# Mutating a minibinder against a TetR family regulator

The binder covers a mostly helical surface of a TetR family regulatory protein from Allokutzneria. Nonpolar side chains and threonines make up much of this surface, with several charged residues among them.

The target sequence is: MPRQTQEQLTAEIVAIAGRLFGAQGYGATSVQQIADAMGYSKAAVLYHFPSKDTLLAAVLDEAASIINTIVDDAAARAGDDARRHAVQRYVDLALTRSELGSLLDISGRHAEVRALAEAGMRLRELLRADDSPEAGVRVDMALWGVMFTARVTAADHDTTRAAMVRAAMDLLKIKG

The starting binder, 76 residues long, is: MKELIKTIEEVFSEQAKFVKRFAKENGNDAEKAIELFADNFKPHLDSLAKSDFSDEDLKEIKELAKKSVEKVLNKQ

A model of the two together, with the target as the first chain:
């Protein structure tokens, strides 16, 4: 029997692609580099993902899925507890997947990144305190600030997590 | 609009102060961290320019961001 399923191989390709895109940029990353990092041929990677664009879309679809799960899990809670839980999970995402922050500039150019935009809208709606434009600015800064901080510090200590959660909650006016 | 610009200044200043404190507490170069923060905020601010901000409002926001960085770096 094969040691790796089709699903496991596809997930590994997406994971490697995401790390390389984040570390050196989308433009500087080739399908050959992704294949080399896995020990596979370029043809094997292209069988699953016919182009670098489809790889980027898959990476961003994974990010959208994670954000949607955060929102879905938070929806089982109420008020500031839901918002706090979502902030904690978003900080965890930022600390474990810092490459996502570096991909933000690319997402605006890719016409098929609608899933991430929709997931982001759901998260922003969950986190905002009210319908005012000011609340929107607070959410935008909190989310951007979390991703920025995770990228530039590259720290994964518990004190780093707690500080980032507190800062985001302060911007969002979440008590607790 | 005036309240929105004030909110942008507040949240930018709060985040810049956090970045400075966080870098110092983790043994990193706080001045470099604040400079990177400001440099990476510029494209984000340009994205806001596609919203309903006038050229004068954007000029005011950029000046407020510049002053905030200078204040945080000068510790005044």
């Amino acid at each position: 029997m094969p040691r790796q399923t089709q699903e496991q191989l596809t997930a590994e390709i997406v994971a490697i692609a995401g790390r390389l895109f984040g570390a050196q940029g989308y433009g500087a990353t080739s399908v050959q580099q992704i294949a080399d990092a896995m020990g596979y041929s370029k043809a094997a990677v292209l069988y699953h993902f016919p182009s670098k664009d489809t790889l980027l879309a898959a990476v961003l679809d994974e990010a959208a899925s994670i954000i949607n799960t955060i929102v879905d899990d938070a929806a089982a809670r109420a008020g500031d507890d839901a918002r706090r839980h979502a902030v904690q999970r978003y900080v965890d995402l930022a600390l474990t997947r810092s490459e996502l922050g570096s991909l933000l500039d690319i997402s605006g150019r890719h016409a098929e990144v609608r899933a991430l935009a929709e997931a982001g809208m759901r998260l922003r709606e969950l986190l905002r305190a009210d319908d005012s434009p000011e609340a929107g600015v607070r959410v935008d800064m909190a989310l951007w600030g979390v991703m920025f901080t995770a990228r530039v510090t590259a720290a994964d200590h518990d004190t780093t997590r707690a500080a980032m959660v507190r800062a985001a909650m302060d911007l969002l006016k979440i008590k607790g | 609009m005036k309240e929105l610009i004030k909110t942008i200044e507040e949240v930018f200043s709060e985040q810049a102060k956090f970045v400075k404190r966080f870098a110092k507490e983790n043994g990193n170069d706080a001045e470099k961290a604040i400079e990177l923060f400001a440099d990476n905020f510029k494209p984000h601010l340009d994205s806001l320019a596609k919203s309903d901000f006038s050229d004068e409002d954007l000029k005011e926001i950029k000046e407020l961001a510049k002053k905030s960085v200078e204040k945080v770096l000068n510790k005044q």

All structures and outcomes here are computed, not measured: each mutation's effect is inferred from how a model rates the predicted interface. Every mutation is made in the best binder so far, called the parent sequence.

1. Phe22Thr replaces a ring in the binder's first helix that rests against target Thr149, Thr153, Thr160 and Ala163. Compared with the parent sequence, its predicted binding is judged about equivalent. Threonine only grazes the three target threonines, but contacts gained by binder Ile8 and Gln15 may compensate. Phe22 stays.

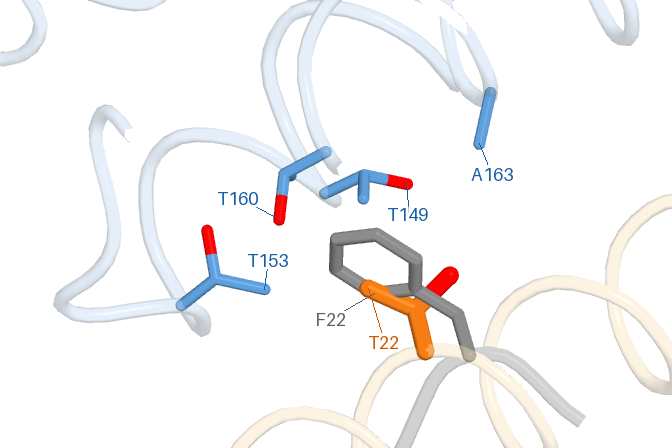
Phe22Thr beside target Thr149, Thr153, Thr160 and Ala163, with the old side chain gray, the new one orange and target residues blue. Dashes in these pictures mark polar contacts in a single prediction; the text counts only contacts that most of the models share.

2. Leu4Met changes a first-helix leucine that touches target Pro133, Glu134 and Val137 and makes a backbone hydrogen bond to Glu134. Modelled binding deteriorates versus the parent sequence. Methionine keeps those neighbors but loses the hydrogen bond, suggesting that branched leucine seats this end of the helix better. Leu4 stays.

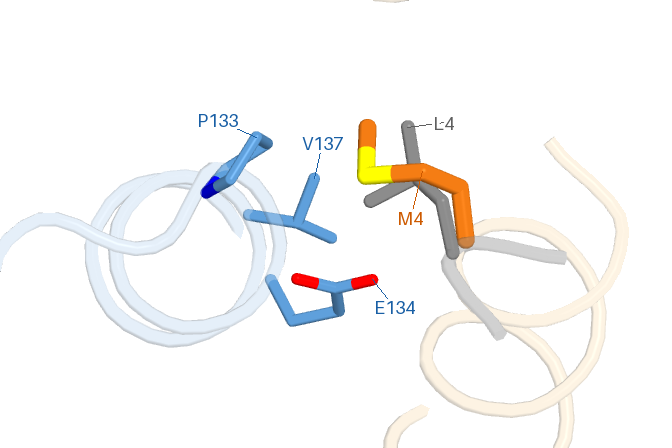
Leu4Met with target Pro133, Glu134 and Val137.

3. Phe18Leu removes a first-helix ring lying against target Thr149, Ala163, Met164 and Ala167. The mutation is predicted to improve binding and is carried forward. Leucine touches only Ala167, but binder Ile8 reaches target Met141, and binder Gln15 gains contacts with target Met141 and Leu171. A smaller side chain may let the whole helix settle more favorably.

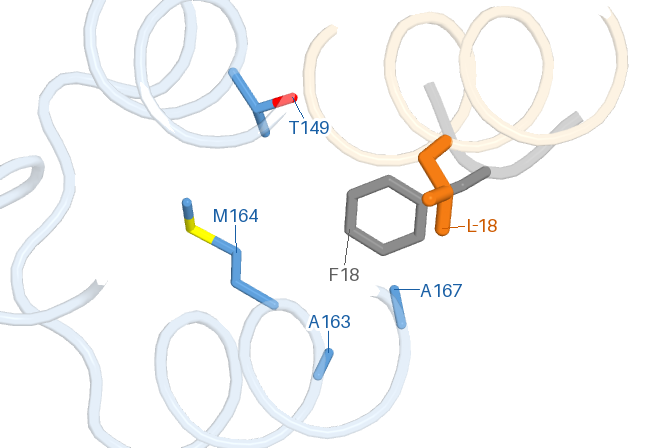
Phe18Leu with target Thr149, Ala163, Met164 and Ala167.

4. Gln15Asn shortens a first-helix amide that hydrogen-bonds to the backbone of target Met141 and touches Leu171. We'd expect stronger binding than the parent sequence's, so the mutation is kept. Asparagine preserves the bond, while binder His44 gains one to target Asp140, and binder Phe22 and Asn28 reach target Thr160 and Thr153, respectively. The shorter amide plausibly allows a closer approach.

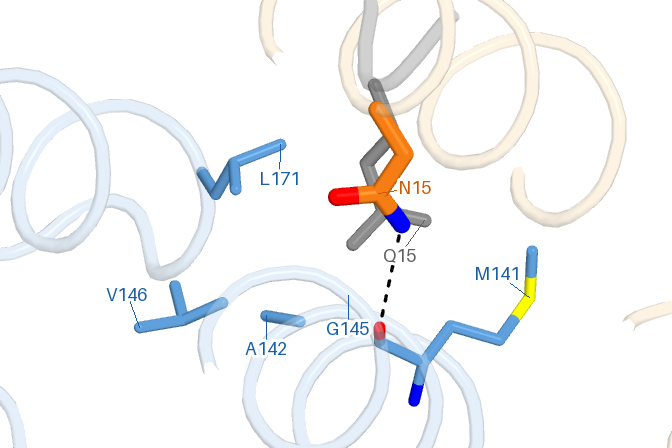
Gln15Asn with target Met141, Gly145 and Leu171.

5. Ile8Glu puts a carboxylate where the first helix meets target Val137 and Met141. In this binder, it is predicted to impair binding severely, and it is discarded. The model finds no reliable placement for the mutant, probably because burying a charge against nonpolar side chains is costly.

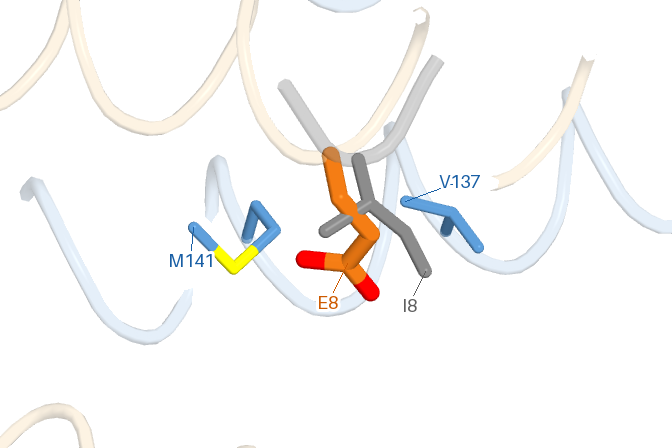
Ile8Glu with target Val137 and Met141.

6. Phe12Tyr adds a hydroxyl to a first-helix ring that only brushes target Met141. Set against the parent sequence, the mutant's computed binding is about equal. Tyrosine makes the same marginal contact, so the hydroxyl apparently adds little. Phe12 remains.

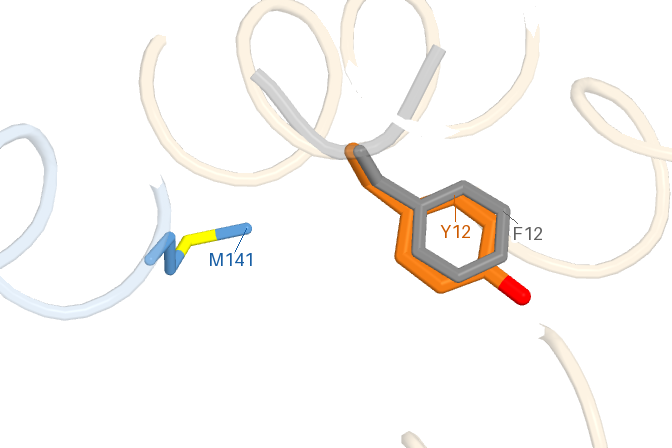
Phe12Tyr with target Met141.

7. Ile8Val trims one carbon from the binder side chain touching target Val137 and Met141. Predicted binding holds steady, and Ile8 stays. Valine keeps Met141 but loses Val137. Taken with the glutamate mutant, this suggests that nonpolar character matters more here than exact size.

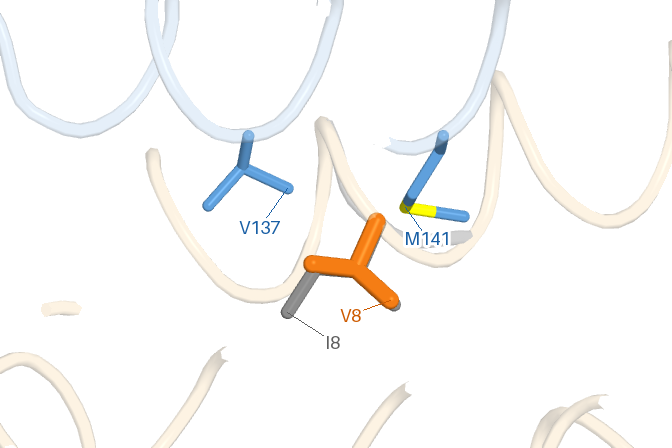
Ile8Val with target Val137 and Met141.

8. Asn28Thr alters a binder loop residue resting on target Thr153. It has no clear effect on modelled binding and is not adopted. Threonine makes the same contact, which therefore seems not to require an amide.

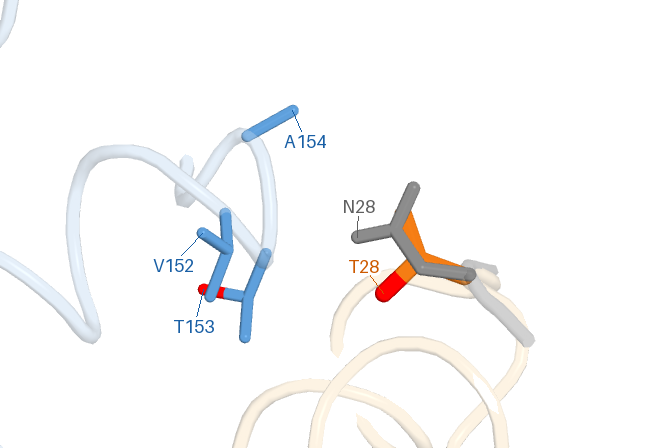
Asn28Thr with target Val152, Thr153 and Ala154.

9. Asn28Glu brings a negative charge to the same contact with target Thr153. We'd expect binding on par with the parent sequence's, so Asn28 remains. Glutamate also touches Thr153, perhaps leaving its charge exposed to water.

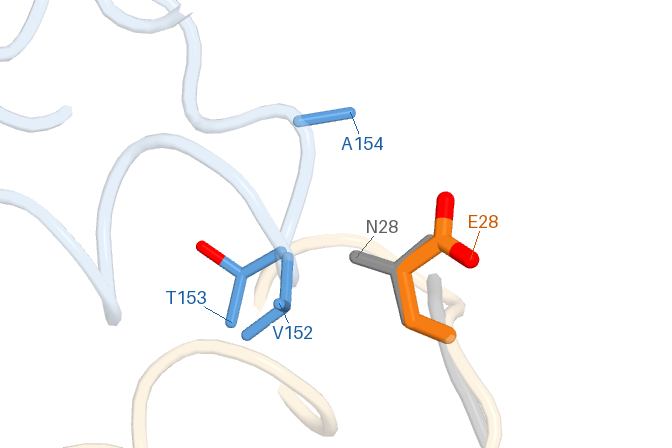
Asn28Glu with target Val152, Thr153 and Ala154.

10. Leu18Ile moves the branch point of the binder side chain touching target Ala167. Once introduced, it leaves predicted binding essentially unchanged. Isoleucine contacts both Ala167 and Leu171, while binder Glu14 loses Leu171, possibly an even trade. Leu18 stays.

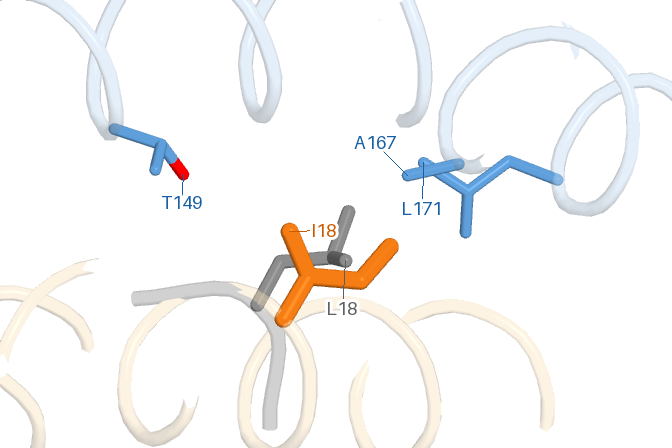
Leu18Ile with target Thr149, Ala167 and Leu171.

11. Leu36Pro changes a residue in the binder's second helix that lightly touches target Phe148. Against the parent sequence, its modelled binding is judged worse, and Leu36 is retained. Proline makes no lasting target contact, and the bond from binder His44 to target Asp140 disappears. Lacking a backbone amide hydrogen, proline probably distorts the helix.

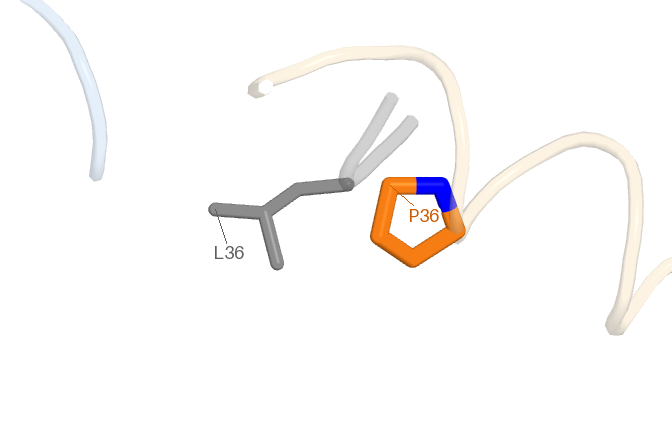
Leu36Pro, with the old binder overlaid on the new pose and no target residue near enough to draw.

12. Glu10Lys reverses the charge of a first-helix residue that forms salt bridges with target Arg138 and Lys173. Predicted binding deteriorates sharply, so Glu10 stays. The mutant yields no trustworthy arrangement of the complex. Repulsion between the new lysine and those positive target residues is the likely cause.

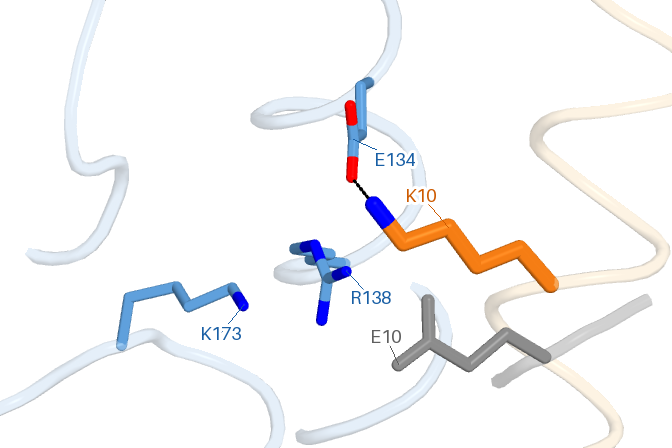
Glu10Lys with target Glu134, Arg138 and Lys173.

13. Asn26Lys replaces a residue late in the first helix that touches target Ala155 and hydrogen-bonds to the backbone of Asp156. It makes little difference to computed binding and is not kept. Lysine retains Ala155 but loses the bond. A new bond from binder Asn28 to the backbone of target Thr153 may offset that loss.

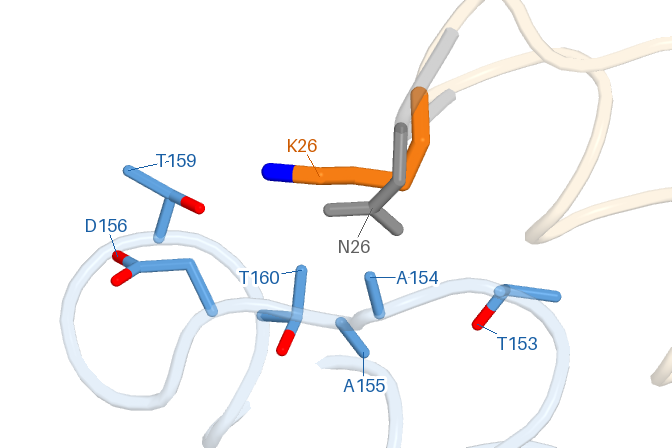
Asn26Lys with target Thr153, Ala155 and Asp156.

14. Glu10Gln neutralizes the binder's partner for target Arg138 and Lys173. Expected binding is about level with the parent sequence's, and Glu10 remains. Glutamine loses both salt bridges and merely skims Arg138. The bridges thus appear dispensable, which points to the added positive charge as the lysine mutant's main problem.

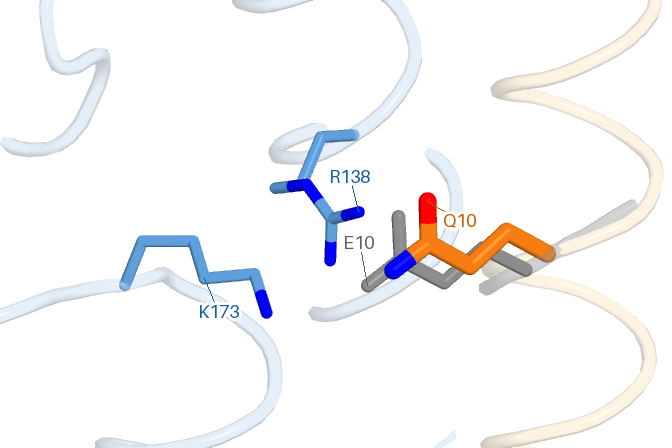
Glu10Gln with target Arg138 and Lys173.

15. Asn15Ala removes the binder amide that hydrogen-bonds to the backbone of target Met141. Introduced here, it greatly impairs predicted binding, and Asn15 stays. The model cannot dock this mutant with confidence. Glutamine and asparagine both offer a hydrogen bond that alanine's side chain cannot, so a polar anchor seems important, though lost packing may also contribute.

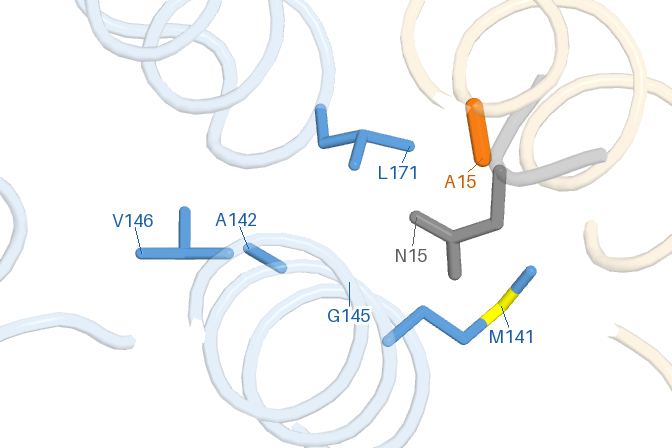
Asn15Ala with target Met141, Ala142 and Gly145.

16. Lys50Leu changes a binder loop residue that has no persistent contact with the target. Compared with the parent sequence, its predicted binding is judged better, and the mutation is carried forward. Leucine lies against target Val137, and binder Asp52 reaches target Pro133. Binder Asn15 also shifts, touching target Gly145 and trading its bond to Met141 for one to Thr149. The gain may come from extended nonpolar contact, this rearrangement, or both.

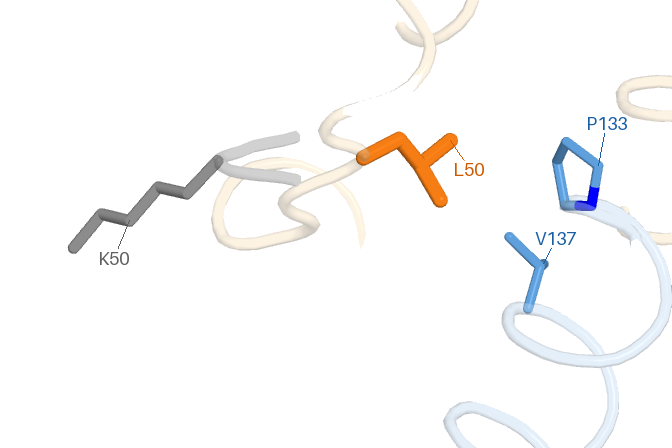
Lys50Leu with target Pro133 and Val137, the old binder overlaid on the new pose.

17. Asn26Gln lengthens the binder amide that touches target Ala155 and bonds to the backbone of Asp156. Modelled binding declines versus the parent sequence, so Asn26 stays. Glutamine keeps both interactions, so local contacts do not explain the result, and lysine was tolerated in the earlier parent. Changes elsewhere may be responsible: binder Asn15 reverts to target Met141, binder Leu18 loses target Leu171, and binder Arg21 approaches the like-charged target Arg166.

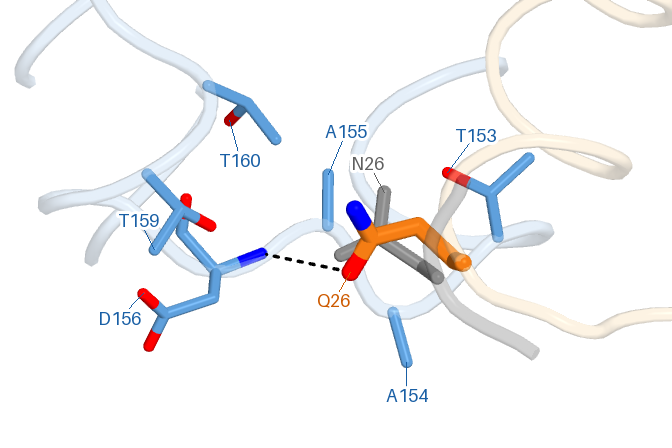
Asn26Gln with target Thr153, Ala155 and Asp156.

The best design combines Phe18Leu, Gln15Asn and Lys50Leu. Its interface is confidently modelled, and its predicted binding is far better than the starting binder's.

Its sequence is: MKELIKTIEEVFSENAKLVKRFAKENGNDAEKAIELFADNFKPHLDSLALSDFSDEDLKEIKELAKKSVEKVLNKQ

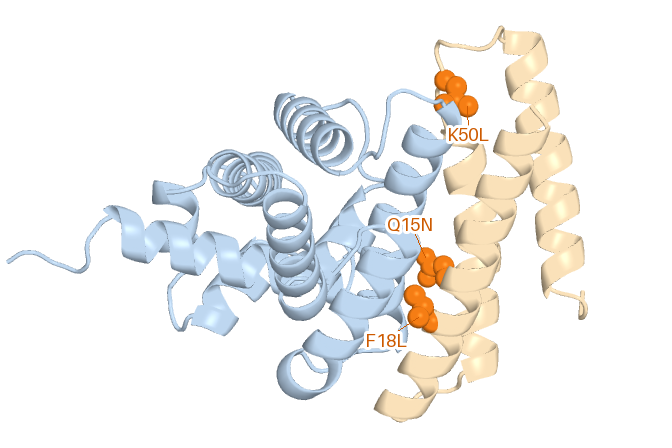
The final complex, with the target pale blue, the binder pale orange and the side chains changed by Gln15Asn, Phe18Leu and Lys50Leu as orange spheres.

Against this target, the predictions favor nonpolar cover for Pro133, Val137 and Met141, supplied by binder Leu4, isoleucine or valine at position 8, and Leu50. Further along the first helix, they favor a short hydrogen-bonding amide at position 15 and leucine or isoleucine over phenylalanine at 18. Binder Phe37, Asn40, Phe41 and His44 together cover target Trp144 and Phe148, although no mutant tests them.

Binder position 10 accepts glutamate or neutral glutamine, and positions 12, 22 and 28 tolerate the substitutions tried. The predictions most strongly disfavor a positive charge at 10, a carboxylate at 8 and removal of the amide at 15. They also count against proline at 36, methionine at 4 and glutamine at 26.